Antibody Fv variants against a bacterial Mrr-like N-terminal domain protein

The starting design is an antibody Fv that sits on a mostly helical face of its target, a bacterial restriction system protein with an Mrr-like N-terminal domain. All structures and effects here are computed: a prediction decides each outcome, and nothing is measured.

Target sequence: MNRNDLPNILYDTLDQLGGKADIVSVCKYIWEHYQTQLEHSENLFYTWQYDIRWAATELRKLGKMESAKVSSRGIWKINNRS

Starting design: VH: EVQLVQSGAEVKKPGASVKVSCKASGYTDNYYPIHWVRQAPGQGLEWIGYIFRLIGVTTYRRKFQGRVTMTADTSTSTVYMELSSLRSEDTAVYYCARYDRTTKSLHYWGQGTLVTVSS VL: DVQVTQSPSSLSASVGDRVTITCRSSQSLLGSNGKNYLSWYLHKPGKAPQLLIYEASNRASGVPDRFSGSGSGTDFTLTISSLQPEDFATYYCQQFKSPPLTFGQGTKVEIK

Co-folded model of the target and the binder:
Amino acid sequence: MNRNDLPNILYDTLDQLGGKADIVSVCKYIWEHYQTQLEHSENLFYTWQYDIRWAATELRKLGKMESAKVSSRGIWKINNRS
Amino acid sequence: EVQLVQSGAEVKKPGASVKVSCKASGYTDNYYPIHWVRQAPGQGLEWIGYIFRLIGVTTYRRKFQGRVTMTADTSTSTVYMELSSLRSEDTAVYYCARYDRTTKSLHYWGQGTLVTVSS
Amino acid sequence: DVQVTQSPSSLSASVGDRVTITCRSSQSLLGSNGKNYLSWYLHKPGKAPQLLIYEASNRASGVPDRFSGSGSGTDFTLTISSLQPEDFATYYCQQFKSPPLTFGQGTKVEIK
């Protein structure tokens, strides 16, 4: 796994969590389902909780996630227009 | 500027437990793991383990598995390391340290906490 | 587990001497990103360890330019080009590529 895999992982995580979740729930889900991949990801193993915020920014640039200005504070939500 | 401030020195008897705290202050976040490292007298640095503070998951070096517990209180930006069943060889200075993504290393260190185990 | 081994365990040198410390890893520390996950620390009694070098060759902020690191893969070197009185300390290499994190056994630099 590398940093550039995180946007797709984040989108899939939010989708599996019902389309929206808080950041802690997202990080718990990712740990539970991707722990082995993270453990083999060198530096990303230590930085992924920070880098997932970059992944959210990338999804917002692509129109796949709601803007931070629209979402409730601390809630990440995917756009249902695929 | 990240600062890590640890609790004061402790004197314990064999078989007891010790709980050392490490409070992060300054502009810090919970996204990077906090590590614990110790140095016994006349010995080198020894990694104990780390905690991912945001979600509370831990990894411990095998020799400490079953004796060490790390916890985090995100509301106070404090992590704790508890070491149980203390032995005289656990006498050491215990450091907390934080990973830094720019240096990819333990860049920020607490001042250290001397734990003395004596009968 | 990845082990790192330092040489020498101790040395005596005079102010102004060039000092070289080596670190050997049991596995390559070269990452998929082309960077080496090897750091060097300085440690003095009564003080917290201080990061000197990261990614094998990058000086941390505020570290004097007499300190330099080199090497790749399994073999690494810390060089102090002109030893100063404040450089009297124990030096540790450390791998950060995979848990468990491991330190070398240390190299004590004593001033003659």

Binder residues are marked HC (heavy chain) or LC (light chain), and unmarked residues belong to the target. Numbering is sequential along each chain. In CDR-H1, HC Y31 and HC Y32 lie against Y50. CDR-H2 covers a largely hydrophobic patch around V24, W31, F45 and W48, while CDR-H3 reaches N43, Y46 and Y50. CDR-L1 hydrogen-bonds to the loop residue E42, and CDR-L3 meets E42, F45 and Y46.

Round 1 combines HC P33D, HC I55E, LC Y37F and LC S98K, and predicted affinity decreases. The variant has no reliable pose. Plausible costs are a charge where HC I55 rested against C27, K28, W31 and W48, and loss of the LC Y37 hydroxyl that bonded to E42.

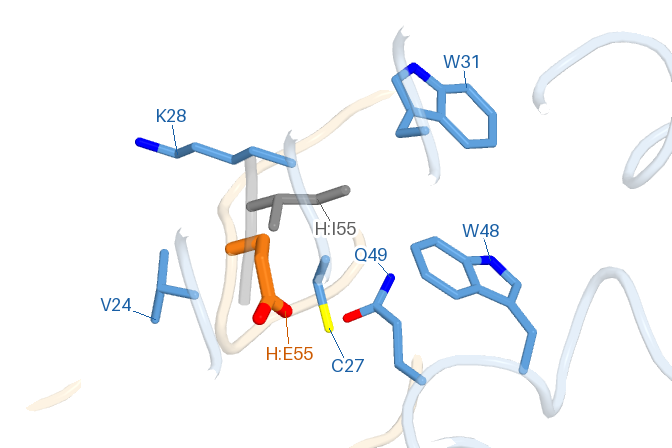
HC I55E overlaid on the earlier pose near C27, K28, W31 and W48, with the old side chain gray, the new one orange and target residues blue. Here and below, any dashes link polar atoms that lie close in one sampled model; only those that persist from model to model count as bonds in the text.

Round 2 applies HC Y31F, HC I55S, LC S32G and LC F96Y to the starting design, and the result is predicted to bind much more weakly. It cannot be placed with confidence. The replacements remove hydroxyls from positions that bonded to R53 and E42, but their individual effects cannot be separated.

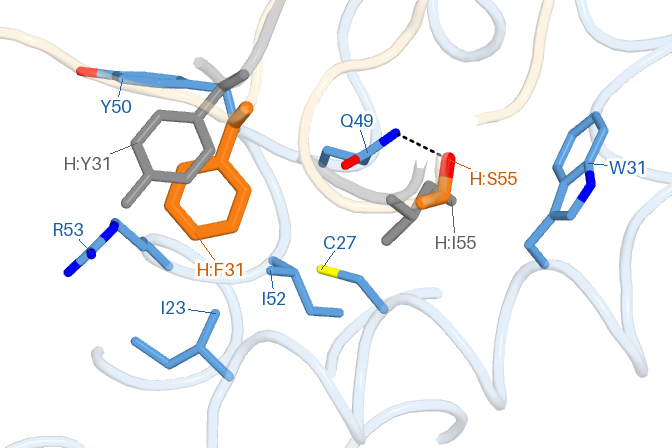
HC I55S and HC Y31F with C27, W31, Q49, Y50 and R53.

In round 3, HC Y99V, LC Y37R, LC F96I and LC P99G lower predicted affinity sharply. No dependable pose emerges. Three aromatic side chains that together covered E42, N43, Y46 and T47 disappear at once, probably costing both packing and hydrogen bonds.

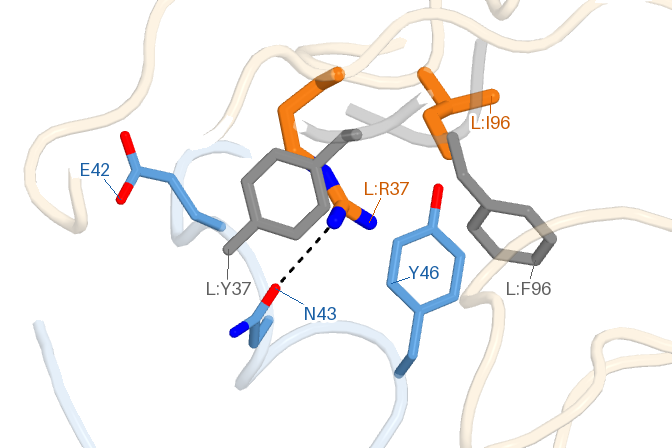
LC Y37R and LC F96I beside E42, N43 and Y46.

Round 4 pairs HC D29W with LC K97H, and predicted affinity falls steeply. Originally HC D29 only grazes Y50, and LC K97 lies against E42. With the new pose uncertain, these modest contacts do not explain so large a loss.

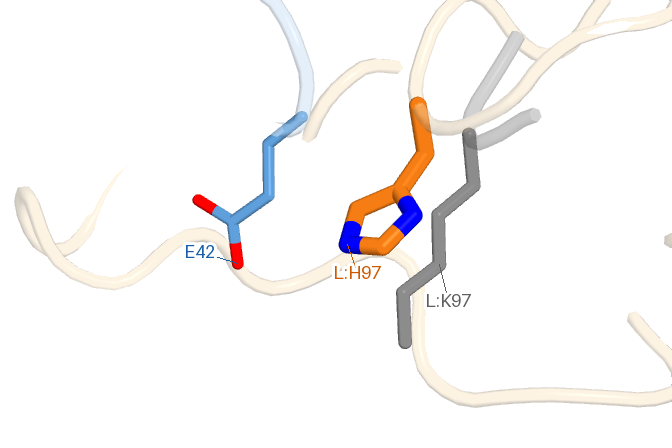
LC K97H next to E42.

The round 5 variant, with HC Y32L, HC F52N, LC S32K and LC Y37F, is predicted to bind more weakly. HC L32 hardly reaches T47 and Y50, and HC N52 keeps Q49 but gives up W31 and F45. Both side-chain hydrogen bonds to E42 vanish, although the backbone bond at LC 32 survives. Reduced aromatic packing and polar pairing may both contribute.

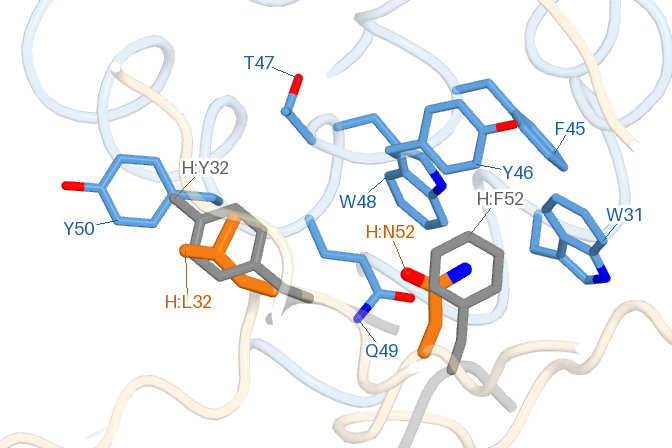
HC F52N and HC Y32L among W31, F45, T47, Q49 and Y50.

Round 6 makes the single replacement LC S32A, and predicted affinity decreases greatly. Serine bonded to E42 through both backbone and side chain, whereas the alanine variant has no trustworthy pose. The hydroxyl, a good partner for a carboxylate, probably helps anchor CDR-L1. Lysine retained a pose in round 5, however, so serine is not the only residue that permits docking.

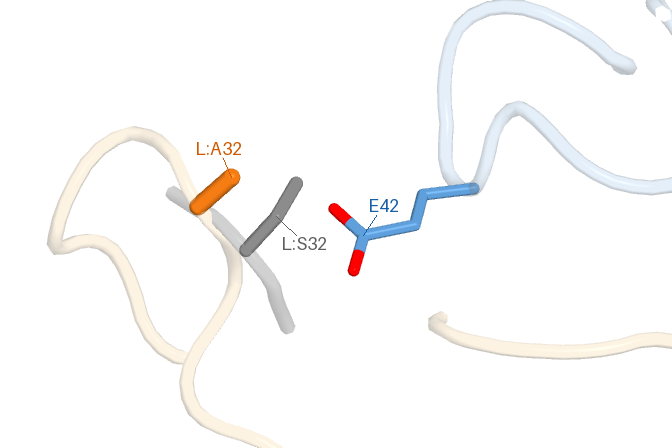
LC S32A beside E42.

Round 7 introduces HC T58S and LC F96L, and the variant is predicted to bind more tightly. In CDR-L3, ring packing against Y46 gives way to a backbone hydrogen bond between LC L96 and that residue. HC 58 makes no consistent contact in either form, but nearby HC Y50 gains W31 and a hydrogen bond to E39, and HC F52 gains W48. A few other contacts lapse, suggesting that the loops settle differently. Both replacements carry forward in the best design so far.

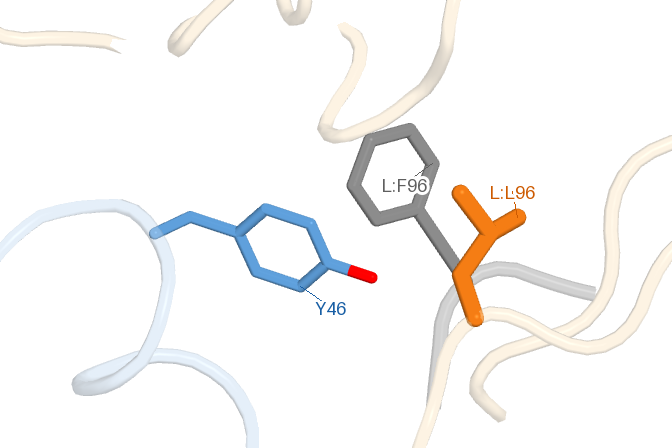
LC F96L next to Y46.

In round 8, HC Y32F leaves predicted affinity about the same. Phenylalanine keeps the contact with T47 and also lies against Y50, so the hydroxyl appears dispensable. The round 7 design remains the best so far.

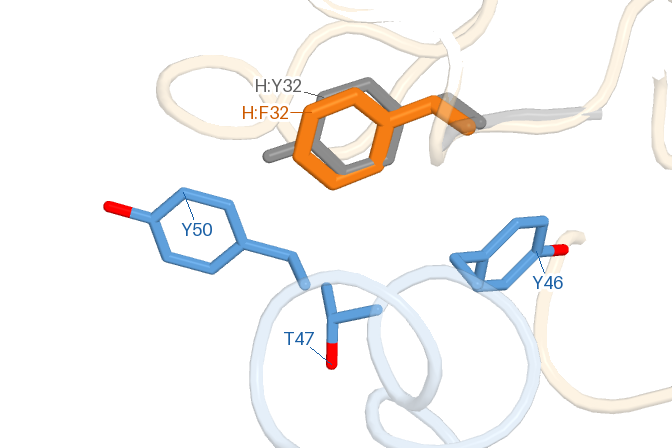
HC Y32F with Y46, T47 and Y50.

Round 9 brings together HC F52G, HC Y99F, LC G31Y and LC P99A, and predicted binding is far weaker. The pose is unresolved. Glycine removes the ring that spanned W31, F45 and W48, a likely cost, though changing LC P99 beside E39 and F45 or either other position could also matter.

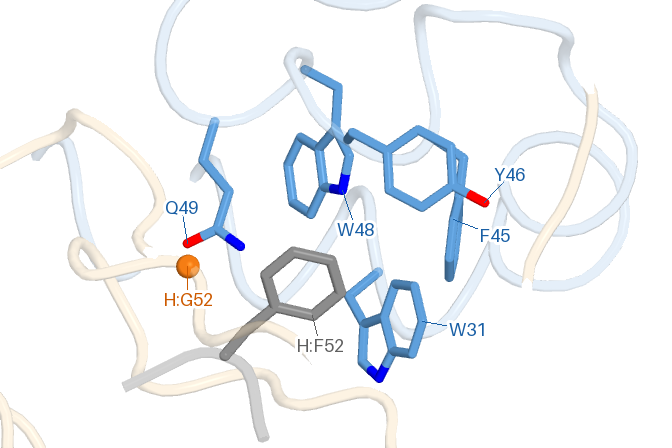
HC F52G facing W31, F45 and W48.

With HC K104R in round 10, predicted affinity is essentially unchanged. Arginine rests against N43, which lysine only brushed, but this added CDR-H3 contact brings no evident benefit and is not retained.

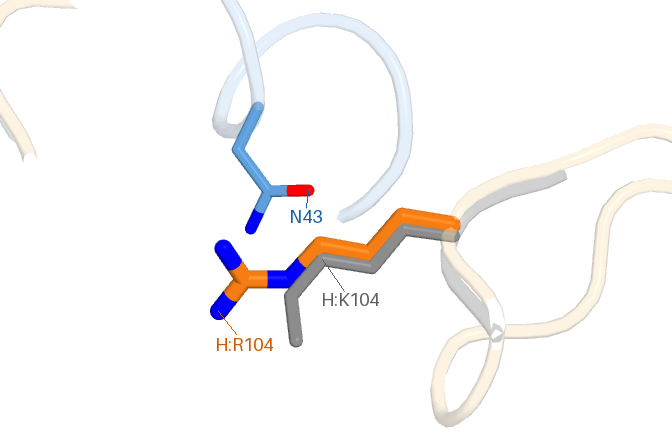
HC K104R near N43.

Round 11 tests HC Y31R with LC L101R, and predicted affinity drops markedly. HC R31 still lies along Q49, Y50 and R53, but the hydrogen bond to R53 gives way to two neighbouring positive charges, which probably repel. LC R101 forms hydrogen bonds to Y46 and the E39 backbone, while LC Y37 loses its bond to E42 and LC P99 leaves F45. Either arginine could be responsible.

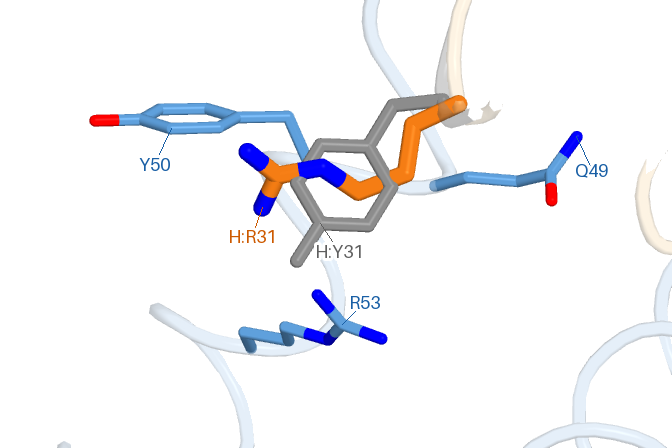
HC Y31R alongside Q49, Y50 and R53.

Round 12 makes LC P100H alone, and predicted affinity increases. Neither residue at this CDR-L3 position consistently touches the target. Elsewhere HC L54 gains Q49, HC T59 loses hydrogen bonds to Q35 and E39, and LC L101 leaves Y46. These contacts do not explain the gain, which might reflect a change in loop conformation. This variant becomes the best design so far.

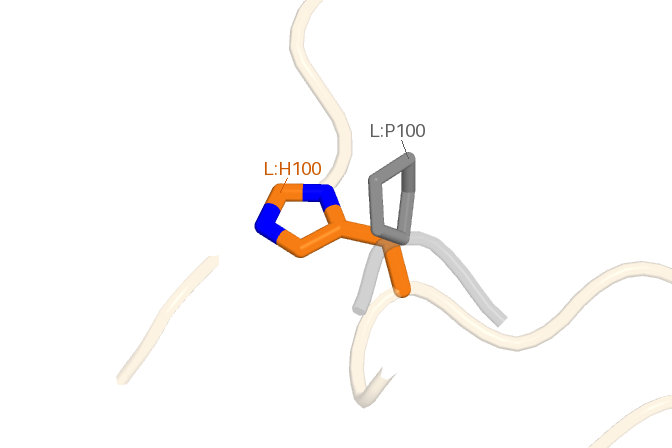
LC P100H, with no target residue close enough to draw.

Round 13 combines HC Y31F, HC Y99F, HC K104L and LC H100R, and the variant is predicted to bind about as tightly. HC F31 preserves the packing along Q49, Y50 and R53. HC F99 keeps Y46 but loses T47 and the hydrogen bond to N43, while HC L104 settles against N43 and LC R100 has no lasting contact. The rings may matter more than their hydroxyls, or gains may offset losses. None of these replacements is kept.

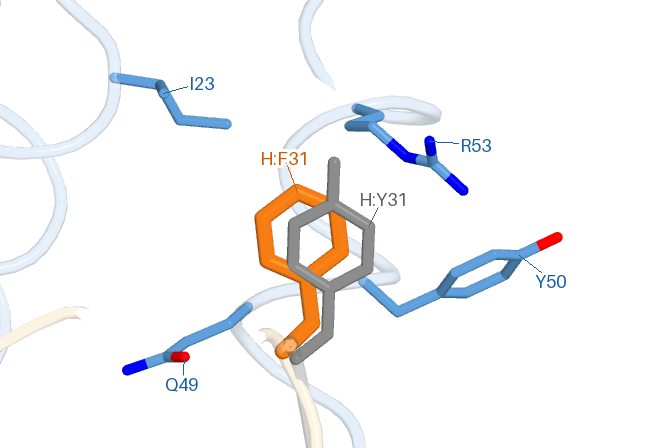
HC Y31F with I23, Q49, Y50 and R53.

In round 14, HC Y32F, HC R53P, HC I55S and HC H107G raise predicted affinity. HC S55 exchanges isoleucine's packing against C27, K28, W31 and W48 for a hydrogen bond to Q49. HC F32 holds T47 and Y50, and the other two positions make no stable contact. HC F52 gains Q49, HC L54 gains I23 and HC T59 bonds to Q35 again, so proline may reshape CDR-H2. HC I55S also appeared in round 2, where predicted affinity fell, and cannot take the credit alone. All four replacements join the best design so far.

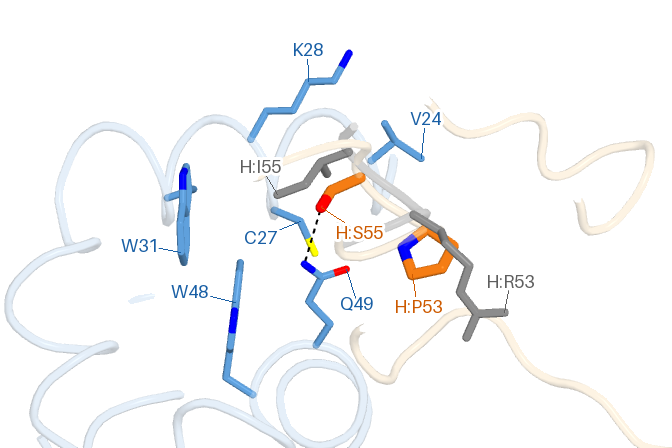
HC I55S and HC R53P near V24, K28, W31, W48 and Q49.

Round 15 introduces HC L54T, HC V57L, LC S32N and LC S98E, giving a large decrease in predicted affinity. No convincing pose is found. The changes may disturb the fit of HC L54 against I23 and V24, of HC V57 against K28 and W31, or of LC S32 with E42.

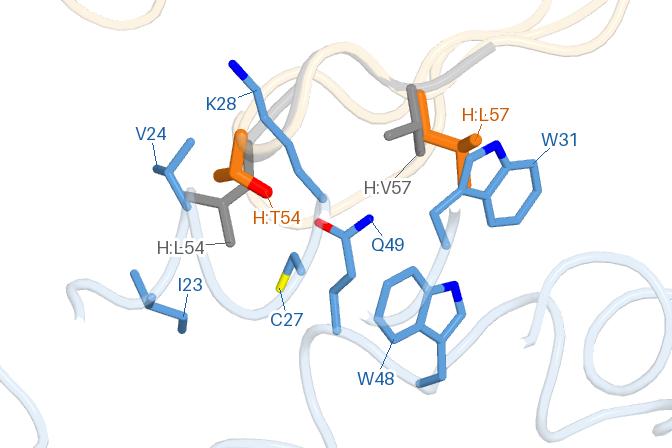
HC V57L and HC L54T overlaid on the earlier pose near I23, V24, K28 and W31.

With HC Y99K alone in round 16, the Fv is predicted to bind much more weakly. Tyrosine lay against Y46 and bonded to N43, whereas lysine forms a salt bridge with E39 in a different pose. Since phenylalanine was tolerated in round 13, losing the ring or adding a charge is a likelier cause than losing the hydroxyl.

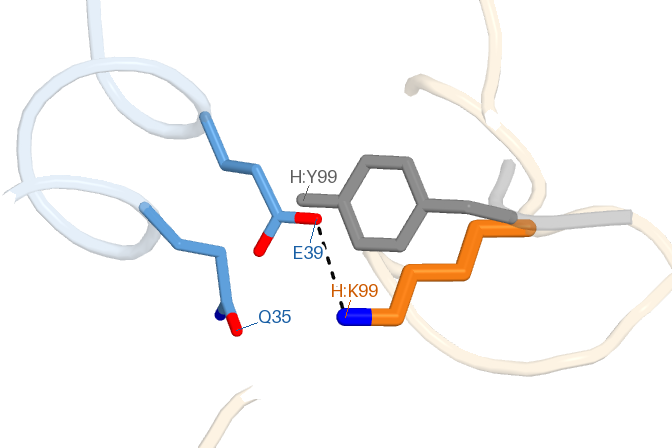
HC Y99K near Q35 and E39, with the earlier binder overlaid on the new pose.

Round 17 combines HC Y50K, HC S55D, HC Y99F and LC Y37R, and predicted affinity decreases sharply. The pose changes here too. HC K50 loses W31, F45 and E39, while LC R37 moves from E42 and N43 to E39, F45 and Y46. HC D55 trades the bond to Q49 for contacts that include a salt bridge with R53, which apparently do not compensate.

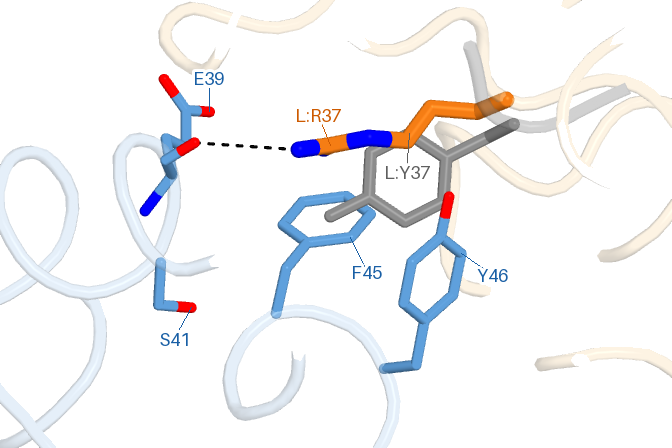
LC Y37R near E39, S41, F45 and Y46, with the earlier binder overlaid on the new pose.

The best design overall comes from round 14 and is predicted, with a confidently modelled interface, to bind far more tightly than the start. It carries HC Y32F, HC R53P, HC I55S, HC T58S, HC H107G, LC F96L and LC P100H.

Final design: VH: EVQLVQSGAEVKKPGASVKVSCKASGYTDNYFPIHWVRQAPGQGLEWIGYIFPLSGVSTYRRKFQGRVTMTADTSTSTVYMELSSLRSEDTAVYYCARYDRTTKSLGYWGQGTLVTVSS VL: DVQVTQSPSSLSASVGDRVTITCRSSQSLLGSNGKNYLSWYLHKPGKAPQLLIYEASNRASGVPDRFSGSGSGTDFTLTISSLQPEDFATYYCQQLKSPHLTFGQGTKVEIK

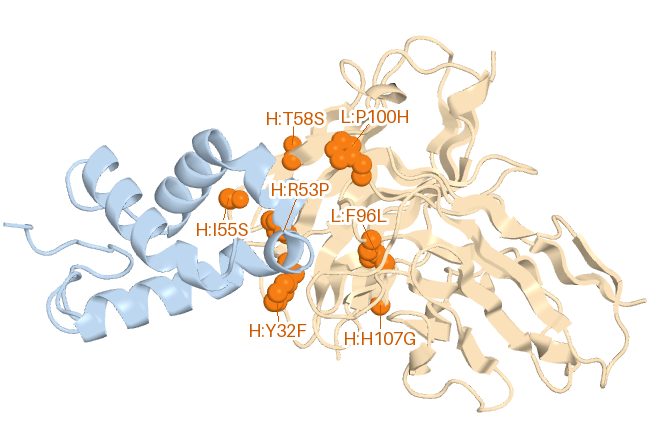
The final complex, with the target pale blue, the binder pale orange and side chains that differ from the start as orange spheres.

Against this target, the predictions favor aromatic packing bordered by hydrogen bonds. Rings at HC 50 and HC 52 cover W31 and F45, a ring at HC 99 meets Y46, and rings at HC 31 and HC 32 lie against Y50. Tyrosine or phenylalanine appears acceptable at those last three positions. At E42, the preferred partners are the hydroxyls of LC S32 and LC Y37. The favored CDR-H2 has proline at HC 53, aliphatic side chains at HC 54 and HC 57, and serine at HC 55 facing Q49, though this support comes from combined replacements. In CDR-L3, the predictions favor leucine at LC 96, proline at LC 99 and histidine over proline at LC 100. They argue against alanine at LC 32, against stripping the heavy-chain rings, and against exchanging interface tyrosines for lysine or arginine, even when a new salt bridge forms.